Side-chain requirements for an antibody Fv against a Colwellia antitoxin domain

The target, an antitoxin Xre/MbcA/ParS-like toxin-binding domain-containing protein from Colwellia, presents a mixed chemical problem. Its helices and loops place aromatic rings beside charged groups and exposed backbone, so a binder must cover hydrophobic surface while satisfying nearby polar atoms. All structures and outcomes here are computed predictions, untested by experiment.

Target sequence: MNSIIEIERCFTQEELDYLMPLLKKWTRNEPEIIIWFNTYQISACSNQTPCKLCDSGEKEALIQYIKHIEFNGFS

Starting Fv: VH: QVQLVQSGAEVKKPGASVKVSCKASGYTITEHFMHWVRQAPGQGLEWIGKINPKDGGTHFNQKFEDRATLTVDRSTSTVYMELSSLRSEDTAVYYCAKLGGSPDNYWGQGTTVTVSS VL: DIQMTQSPSSLSASVGDRVTITCRTSGNIFKLLAWYQQKPGKAPKLLIYNADDLEDAVPSRFSGSGSGTDYTLTISSLQPEDFATYYCQHYIDITLTFGGGTKVEIK

The two are predicted to dock like this:
């Protein structure tokens, strides 16, 4: 089941407090965040999805990707 | 008031290098990437690369990766773009830019680089 | 790498016309797309980010829409100051890409 709870379980509360407002700005809705988490292949992370990065214990790479995108300043 | 002020126009011969400066004022440059974008006469926008002014890290369009260098002097809030091995097709207006909308989108005035044989 | 195809490359329109410009991508960019306006001799100006968020002080006649791989900039009633070249640009990757541009000319 693809739900926001799966994303929330990947991160600590401190990480969620930082990341979720950013992700919601991108898509404005939770369904699109869930699709991204499960389907977007991040080229800088060897084309792994956010879901795969979480499952393999590589969530720091995912956090750094999100921070990198935000550092472009489009929010 | 935010400003990105670039160095003046340059005329270069093929094979030379050019170094364009971009001095920022009115915001904290270490909070966002500084981008470089060029535009050849009558052509579209072409992204060259970006620098993280906090740590100096850079990322480039593959086309420029072997000829472009981006650096920052944090003490003067100035970013530099150097392009080496210049060719006539490098004739363009070169812009520094903070591309995003937070707090606002800022562009330098542009620097015309002319490469003539 | 995500490829971007902007169309048309140019168009002619009259004041008051509705103008639609499209940007297509080779893969889903999840609305991480910006639109810029550029007038001759000037630096580009950000109009829209995140596909459909208007930048401050941009007139409401400009709007963005789309999702997935298809995105649209619309000018609901073209004004004399809107004759310019328009660019899309994605920012889902570490590297950024601009579309080829659409020149909007007076008919």
């Amino acid at each position: 089941m693809n739900s926001i709870i799966e994303i929330e379980r990947c991160f600590t509360q401190e990480e969620l407090d930082y990341l979720m407002p950013l992700l919601k700005k991108w898509t404005r809705n939770e369904p699109e965040i869930i699709i991204w988490f499960n389907t977007y292949q991040i080229s800088a992370c060897s084309n792994q999805t956010p879901c795969k990065l979480c499952d393999s214990g590589e969530k720091e790479a995912l956090i750094q990707y999100i921070k990198h995108i935000e550092f472009n300043g489009f929010s | 008031q935010v400003q990105l002020v670039q160095s003046g126009a340059e005329v270069k011969k093929p094979g030379a290098s050019v170094k364009v400066s971009c001095k920022a004022s009115g915001y904290t440059i270490t909070e966002h990437f500084m981008h470089w974008v060029r535009q050849a006469p009558g052509q579209g926008l072409e992204w060259i690369g970006k620098i993280n002014p906090k740590d100096g890290g850079t990322h480039f369009n593959q086309k420029f990766e072997d000829r472009a260098t981006l650096t920052v002097d944090r003490s003067t809030s100035t970013v530099y773009m150097e392009l080496s091995s210049l060719r006539s097709e490098d004739t363009a207006v070169y812009y520094c830019a903070k591309l995003g909308g937070s707090p606002d989108n800022y562009w330098g005035q542009g620097t015309t680089v002319t490469v003539s044989s | 790498d995500i490829q971007m195809t902007q169309s048309p490359s140019s168009l002619s329109a009259s004041v008051g016309d509705r103008v639609t410009i499209t940007c297509r991508t080779s893969g889903n960019i999840f609305k991480l797309l910006a639109w810029y306006q550029q007038k001759p001799g000037k630096a580009p100006k950000l109009l829209i980010y995140n596909a459909d968020d208007l930048e401050d002080a941009v007139p409401s006649r400009f709007s963005g829409s789309g999702s997935g791989t298809d995105y649209t900039l619309t000018i609901s009633s073209l004004q004399p100051e809107d004759f310019a070249t328009y660019y899309c640009q994605h920012y889902i990757d570490i590297t950024l890409t601009f579309g080829g541009g659409t020149k909007v000319e007076i008919k």

Numbering is sequential along each chain. Antibody residues are marked heavy or light, and all others belong to the target. Initially, the heavy chain covers H68 and the C-terminal stretch from F71 to F74, while the light chain reaches K25 to R28, the region around Y40, and F74. Each mutant is compared with the working design, the best so far, which is kept unless stated otherwise.

Within the binder, heavy N52I and G100N with light I94S are predicted to decrease affinity sharply. Originally, heavy N52 rests on F71, heavy G100 skirts N72 to F74, and light I94 lies against A44 and H68. The mutant has no reliable pose, so its contacts cannot identify a cause.

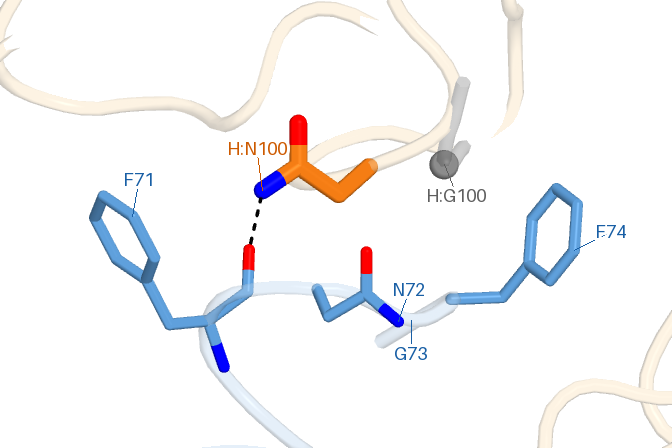
Heavy G100N beside target F71 to F74, with the old side chain gray, the new one orange and target residues blue. Only one of the repeated predictions is pictured each time, with dashes for its possible hydrogen bonds; some don't hold up in repeat predictions, and the text doesn't count them.

Our model suggests that heavy N52I with light L32A and Y91H greatly hinders recognition. Light H91 trades the tyrosine's contact with F74 for F71 and a hydrogen bond to the I69 backbone. Heavy I52 shifts from F71 to H68, light A32 still meets W26, and light I92 loses its backbone bond to Y40. Reduced cover of F74 may contribute.

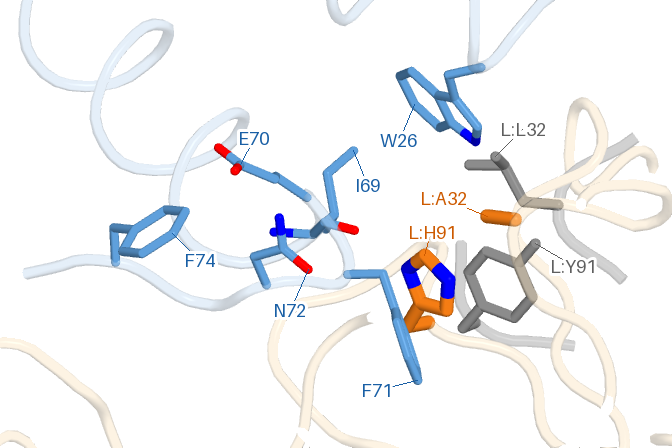
Light Y91H and L32A with target W26, I69, F71 and F74.

Per the model, heavy G100A with light L96V probably impairs recognition severely. Both original residues only graze the target, near N72; the alanine still does, while the valine loses touch. Light I92 loses its bond to Y40, and light K31 approaches the like-charged R28. These distant effects suggest a shifted fit.

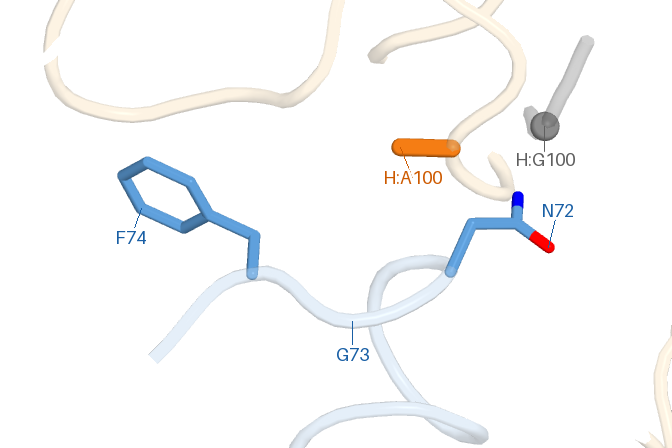
Heavy G100A beside target N72, G73 and F74.

Heavy N52I and G101Q with light K31M leave predicted affinity about the same. Heavy Q101 exchanges a backbone hydrogen bond with G73 for contact with F74 and S75. Light M31 leans on R28, whereas the lysine brushed W26 and T27, and heavy I52 leaves F71. Gains and losses may cancel, and heavy N52I alone seems unlikely to explain the earlier declines.

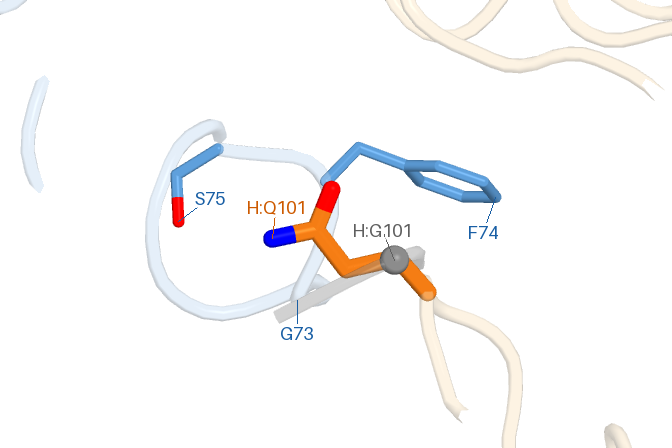
Heavy G101Q beside target G73, F74 and S75.

Our model suggests that heavy K50R with G100I strongly hinders recognition. Heavy K50 normally hydrogen-bonds to H68 and N72, but the mutant finds no dependable placement. Arginine keeps the charge with a larger head, and isoleucine adds bulk where there was no side chain; either could crowd the surroundings of N72.

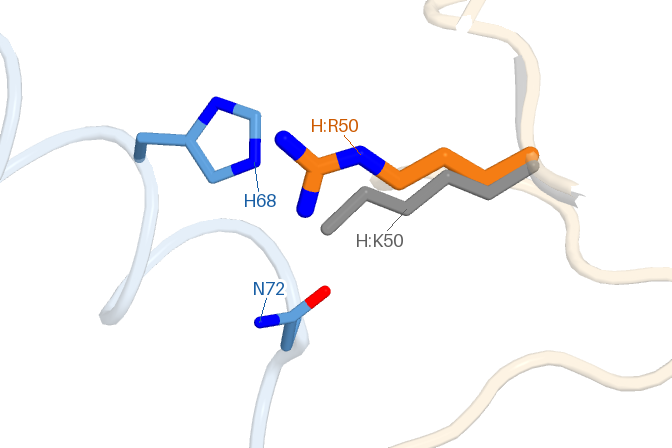
Heavy K50R, superposed on the earlier pose, with target H68 and N72.

Per the model, heavy P53I and G100R with light I94H probably weaken recognition greatly. No trustworthy complex emerges. Heavy P53 has no stable target contact to lose, whereas light I94 touches A44 and H68. Every replacement of heavy G100 so far accompanies a large decline, suggesting that CDR-H3 needs glycine's small size or backbone freedom.

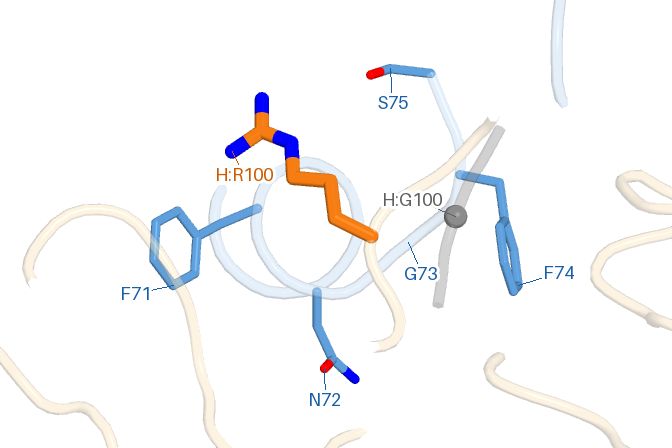
Heavy G100R beside target F71 to S75.

Within the binder, heavy H32I and L99F with light D52N are predicted to increase affinity, and this mutant becomes the working design. Heavy I32 settles against G73, which the histidine only skimmed. Heavy F99 keeps the leucine's contact with F74, now ring against ring, and light N52 hydrogen-bonds to R28 in place of a salt bridge. Elsewhere, light K31 forms a salt bridge with E32 and light Y49 bonds to the S75 backbone. Closer packing around the target's tail is a plausible reason, though no mutation is tested alone.

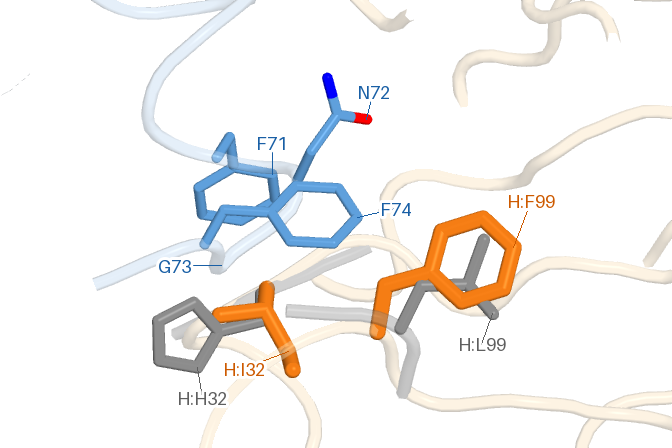
Heavy L99F and H32I with target F71 to F74.

Our model suggests that heavy K50D with P53G markedly hinders recognition. The short, acidic aspartate hardly reaches H68 and N72, and the lysine's hydrogen bonds disappear. Heavy G53 gives up a faint contact with F71, while heavy F33 loses its backbone bond to F71 and heavy N52 its packing there. Lost reach, a looser CDR-H2, or both may be responsible.

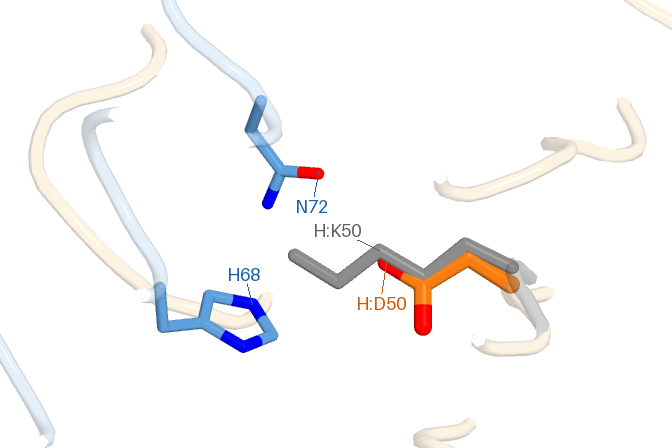
Heavy K50D with target H68 and N72.

Per the model, light F30L with L96T probably impairs recognition severely. Light F30 spans I35, W36 and Y40; leucine keeps only W36 of these and turns toward W26, T27 and E32. Light T96 no longer grazes N72, and the links to S75 from light Y49 and to R28 from light D53 break. A broad ring may suit this hydrophobic patch better than a branched chain.

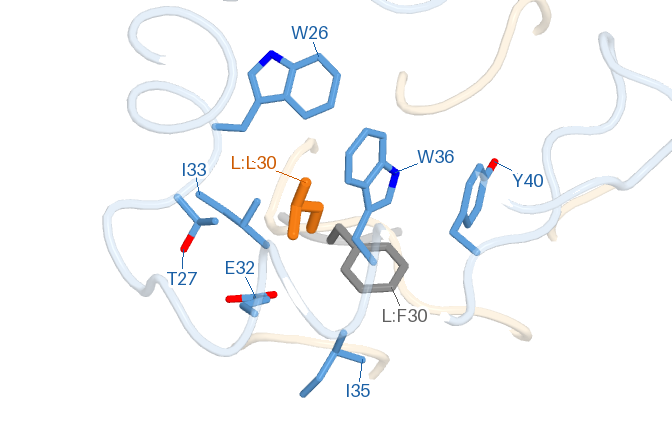
Light F30L with target W26, T27, E32, I35, W36 and Y40.

Heavy F33Y with light K31I decreases predicted affinity. The tyrosine keeps the ring's contacts and adds a hydrogen bond to H68, but heavy K50 and H59 lose hold of that histidine, so the hydroxyl may merely displace existing partners. Light I31 lies on W26 and R28 and cannot maintain the salt bridge with E32.

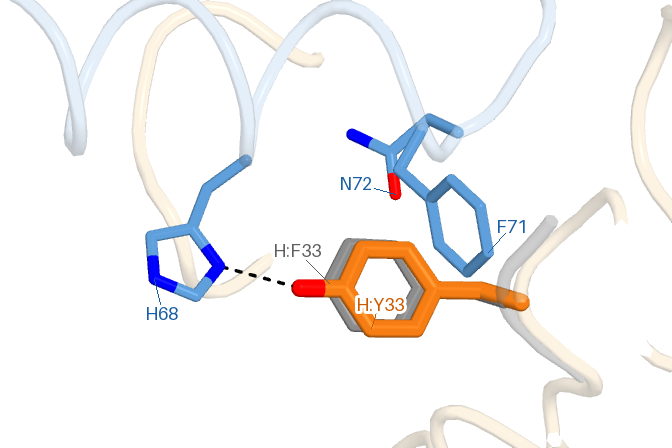
Heavy F33Y with target H68, F71 and N72.

Our model suggests that heavy T30F and G100R with light D93W greatly hinder recognition. The binding mode becomes uncertain. Heavy T30 is peripheral, near F71, while light D93 supplies a hydrogen bond to Y40. All three replacements add bulk, and the loss of heavy G100 again obscures the others' effects.

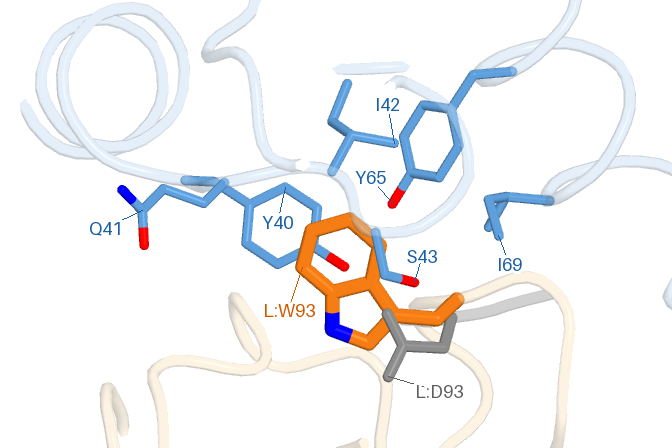
Light D93W, superposed on the earlier pose, with target Y40, S43 and Y65.

Per the model, heavy N52M with light A34M and D93G probably weakens recognition sharply. The complex again lacks a credible arrangement. Light A34 sits directly against F74, where methionine may not fit, and glycine removes the carboxylate that bonds to Y40. The effect of replacing heavy N52 beside F71 cannot be separated from these.

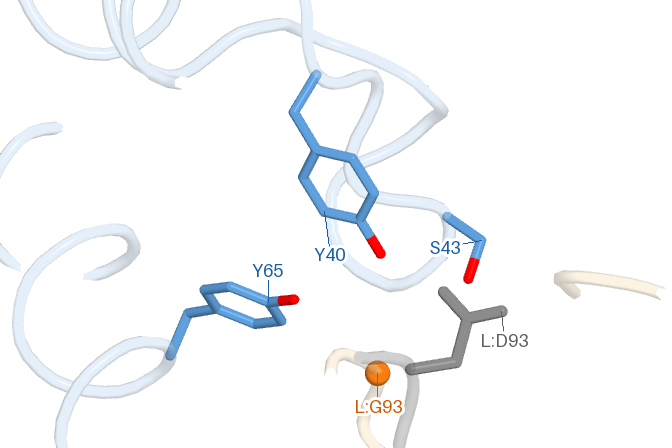
Light D93G with target Y40, S43 and Y65.

Within the binder, heavy H35W with light F30L and D53W is expected to decrease affinity greatly. Heavy W35 presses against N72 and F74 but forfeits the histidine's hydrogen bond to N72. Light L30 again abandons I35 and Y40, and light W53 trades the R28 salt bridge for contact with K25. The added aromatic surface apparently does not compensate.

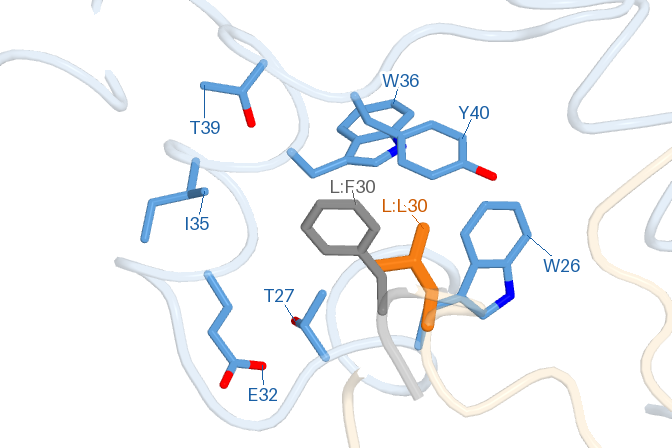
Light F30L with target I35, W36 and Y40.

Our model suggests that heavy G101L with light L32N and I92L strongly hinders recognition. Light L92 preserves the backbone bonds to Y40 and Y65 and also reaches W26. Light N32, however, replaces hydrophobic contact with W26 by a bond to its backbone, and heavy L101 loses a marginal contact with G73. Light K31 leaves E32 and light A34 leaves F74, suggesting a wider disturbance.

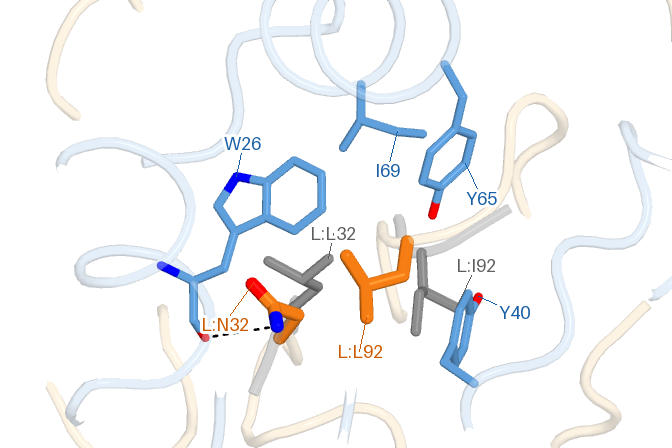
Light I92L and L32N with target W26, Y40 and Y65.

Per the model, light D53G with I94Y probably enhances recognition, and both mutations enter the working design. Light Y94 retains A44 and H68 and extends to Y65, plausibly because its ring covers more of this aromatic surface. Light G53 makes no lasting contact, so the R28 salt bridge appears dispensable here.

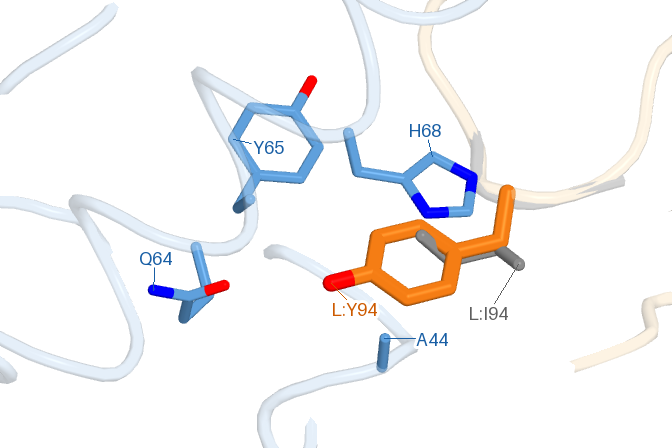
Light I94Y with target A44, Q64, Y65 and H68.

Light K31I with the reversion Y94I lowers predicted affinity. Light I94 no longer reaches Y65, light I31 exchanges the E32 salt bridge for packing along W26 to R28, and light Y49 leaves F74. Either mutation could be responsible. Methionine was tolerated at light 31 before that salt bridge appeared, so the lysine's value may depend on context.

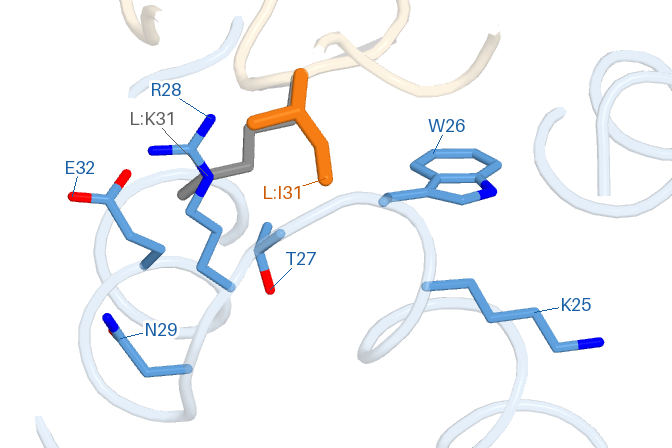
Light K31I with target W26, T27, R28 and E32.

Our model suggests that heavy P53K with light N50D and Y91R severely hinders recognition. No convincing pose remains. Heavy P53 only brushes F71, but light N50 bonds to the K25 backbone, and aspartate lacks its donor group. Light R91 would put a charge where tyrosine meets the nonpolar ring of F74.

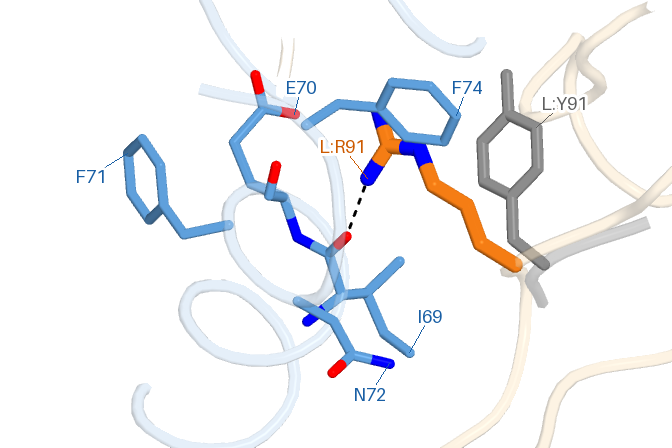
Light Y91R with target I69, F71, N72 and F74.

Per the model, heavy K50L with light F30Q probably impairs recognition greatly. The Fv cannot be placed reliably. Leucine cannot reproduce the hydrogen bonds to H68 and N72, and polar glutamine seems a poor substitute for a ring against I35, W36 and Y40.

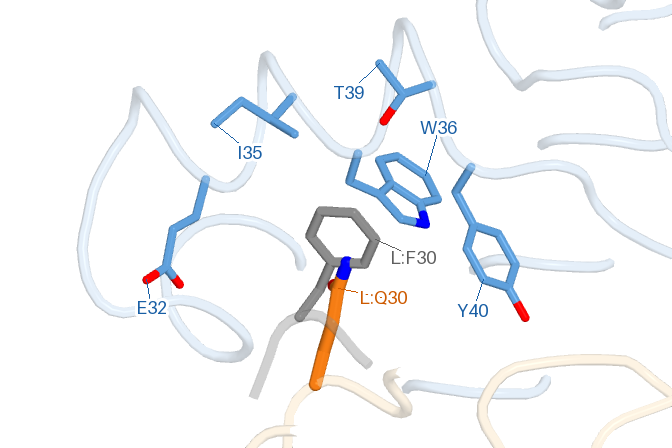
Light F30Q with target E32, I35, W36 and Y40.

The best design overall carries heavy H32I and L99F with light D52N, D53G and I94Y. It has a confidently modelled interface and is predicted to bind better than the starting Fv.

Final Fv: VH: QVQLVQSGAEVKKPGASVKVSCKASGYTITEIFMHWVRQAPGQGLEWIGKINPKDGGTHFNQKFEDRATLTVDRSTSTVYMELSSLRSEDTAVYYCAKFGGSPDNYWGQGTTVTVSS VL: DIQMTQSPSSLSASVGDRVTITCRTSGNIFKLLAWYQQKPGKAPKLLIYNANGLEDAVPSRFSGSGSGTDYTLTISSLQPEDFATYYCQHYIDYTLTFGGGTKVEIK

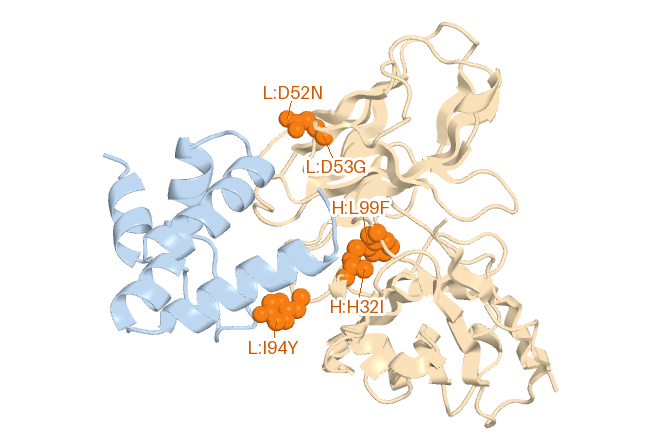
The final complex, with the target pale blue, the binder pale orange and side chains that differ from the start as orange spheres.

The predictions favor a hydrophobic enclosure for F74, built from heavy F99 and light Y49, Y91, L46 and the small A34, with heavy I32 against G73. They also favor rings at light 30 for I35, W36 and Y40, at light 94 for A44, Y65 and H68, and at heavy 33 for H68 to N72, with light L32 covering W26. The preferred polar partners are heavy K50 for H68 and N72, light D93 and the light I92 backbone for Y40, and light K31 for E32. Acidic partners for R28 appear unnecessary.

The predictions argue against any tested side chain at heavy G100, replacing heavy K50, shrinking light F30, and putting charge or extra bulk at light 91 or 34, respectively. Because every mutant combines mutations, these preferences remain inferences, best supported where different combinations agree.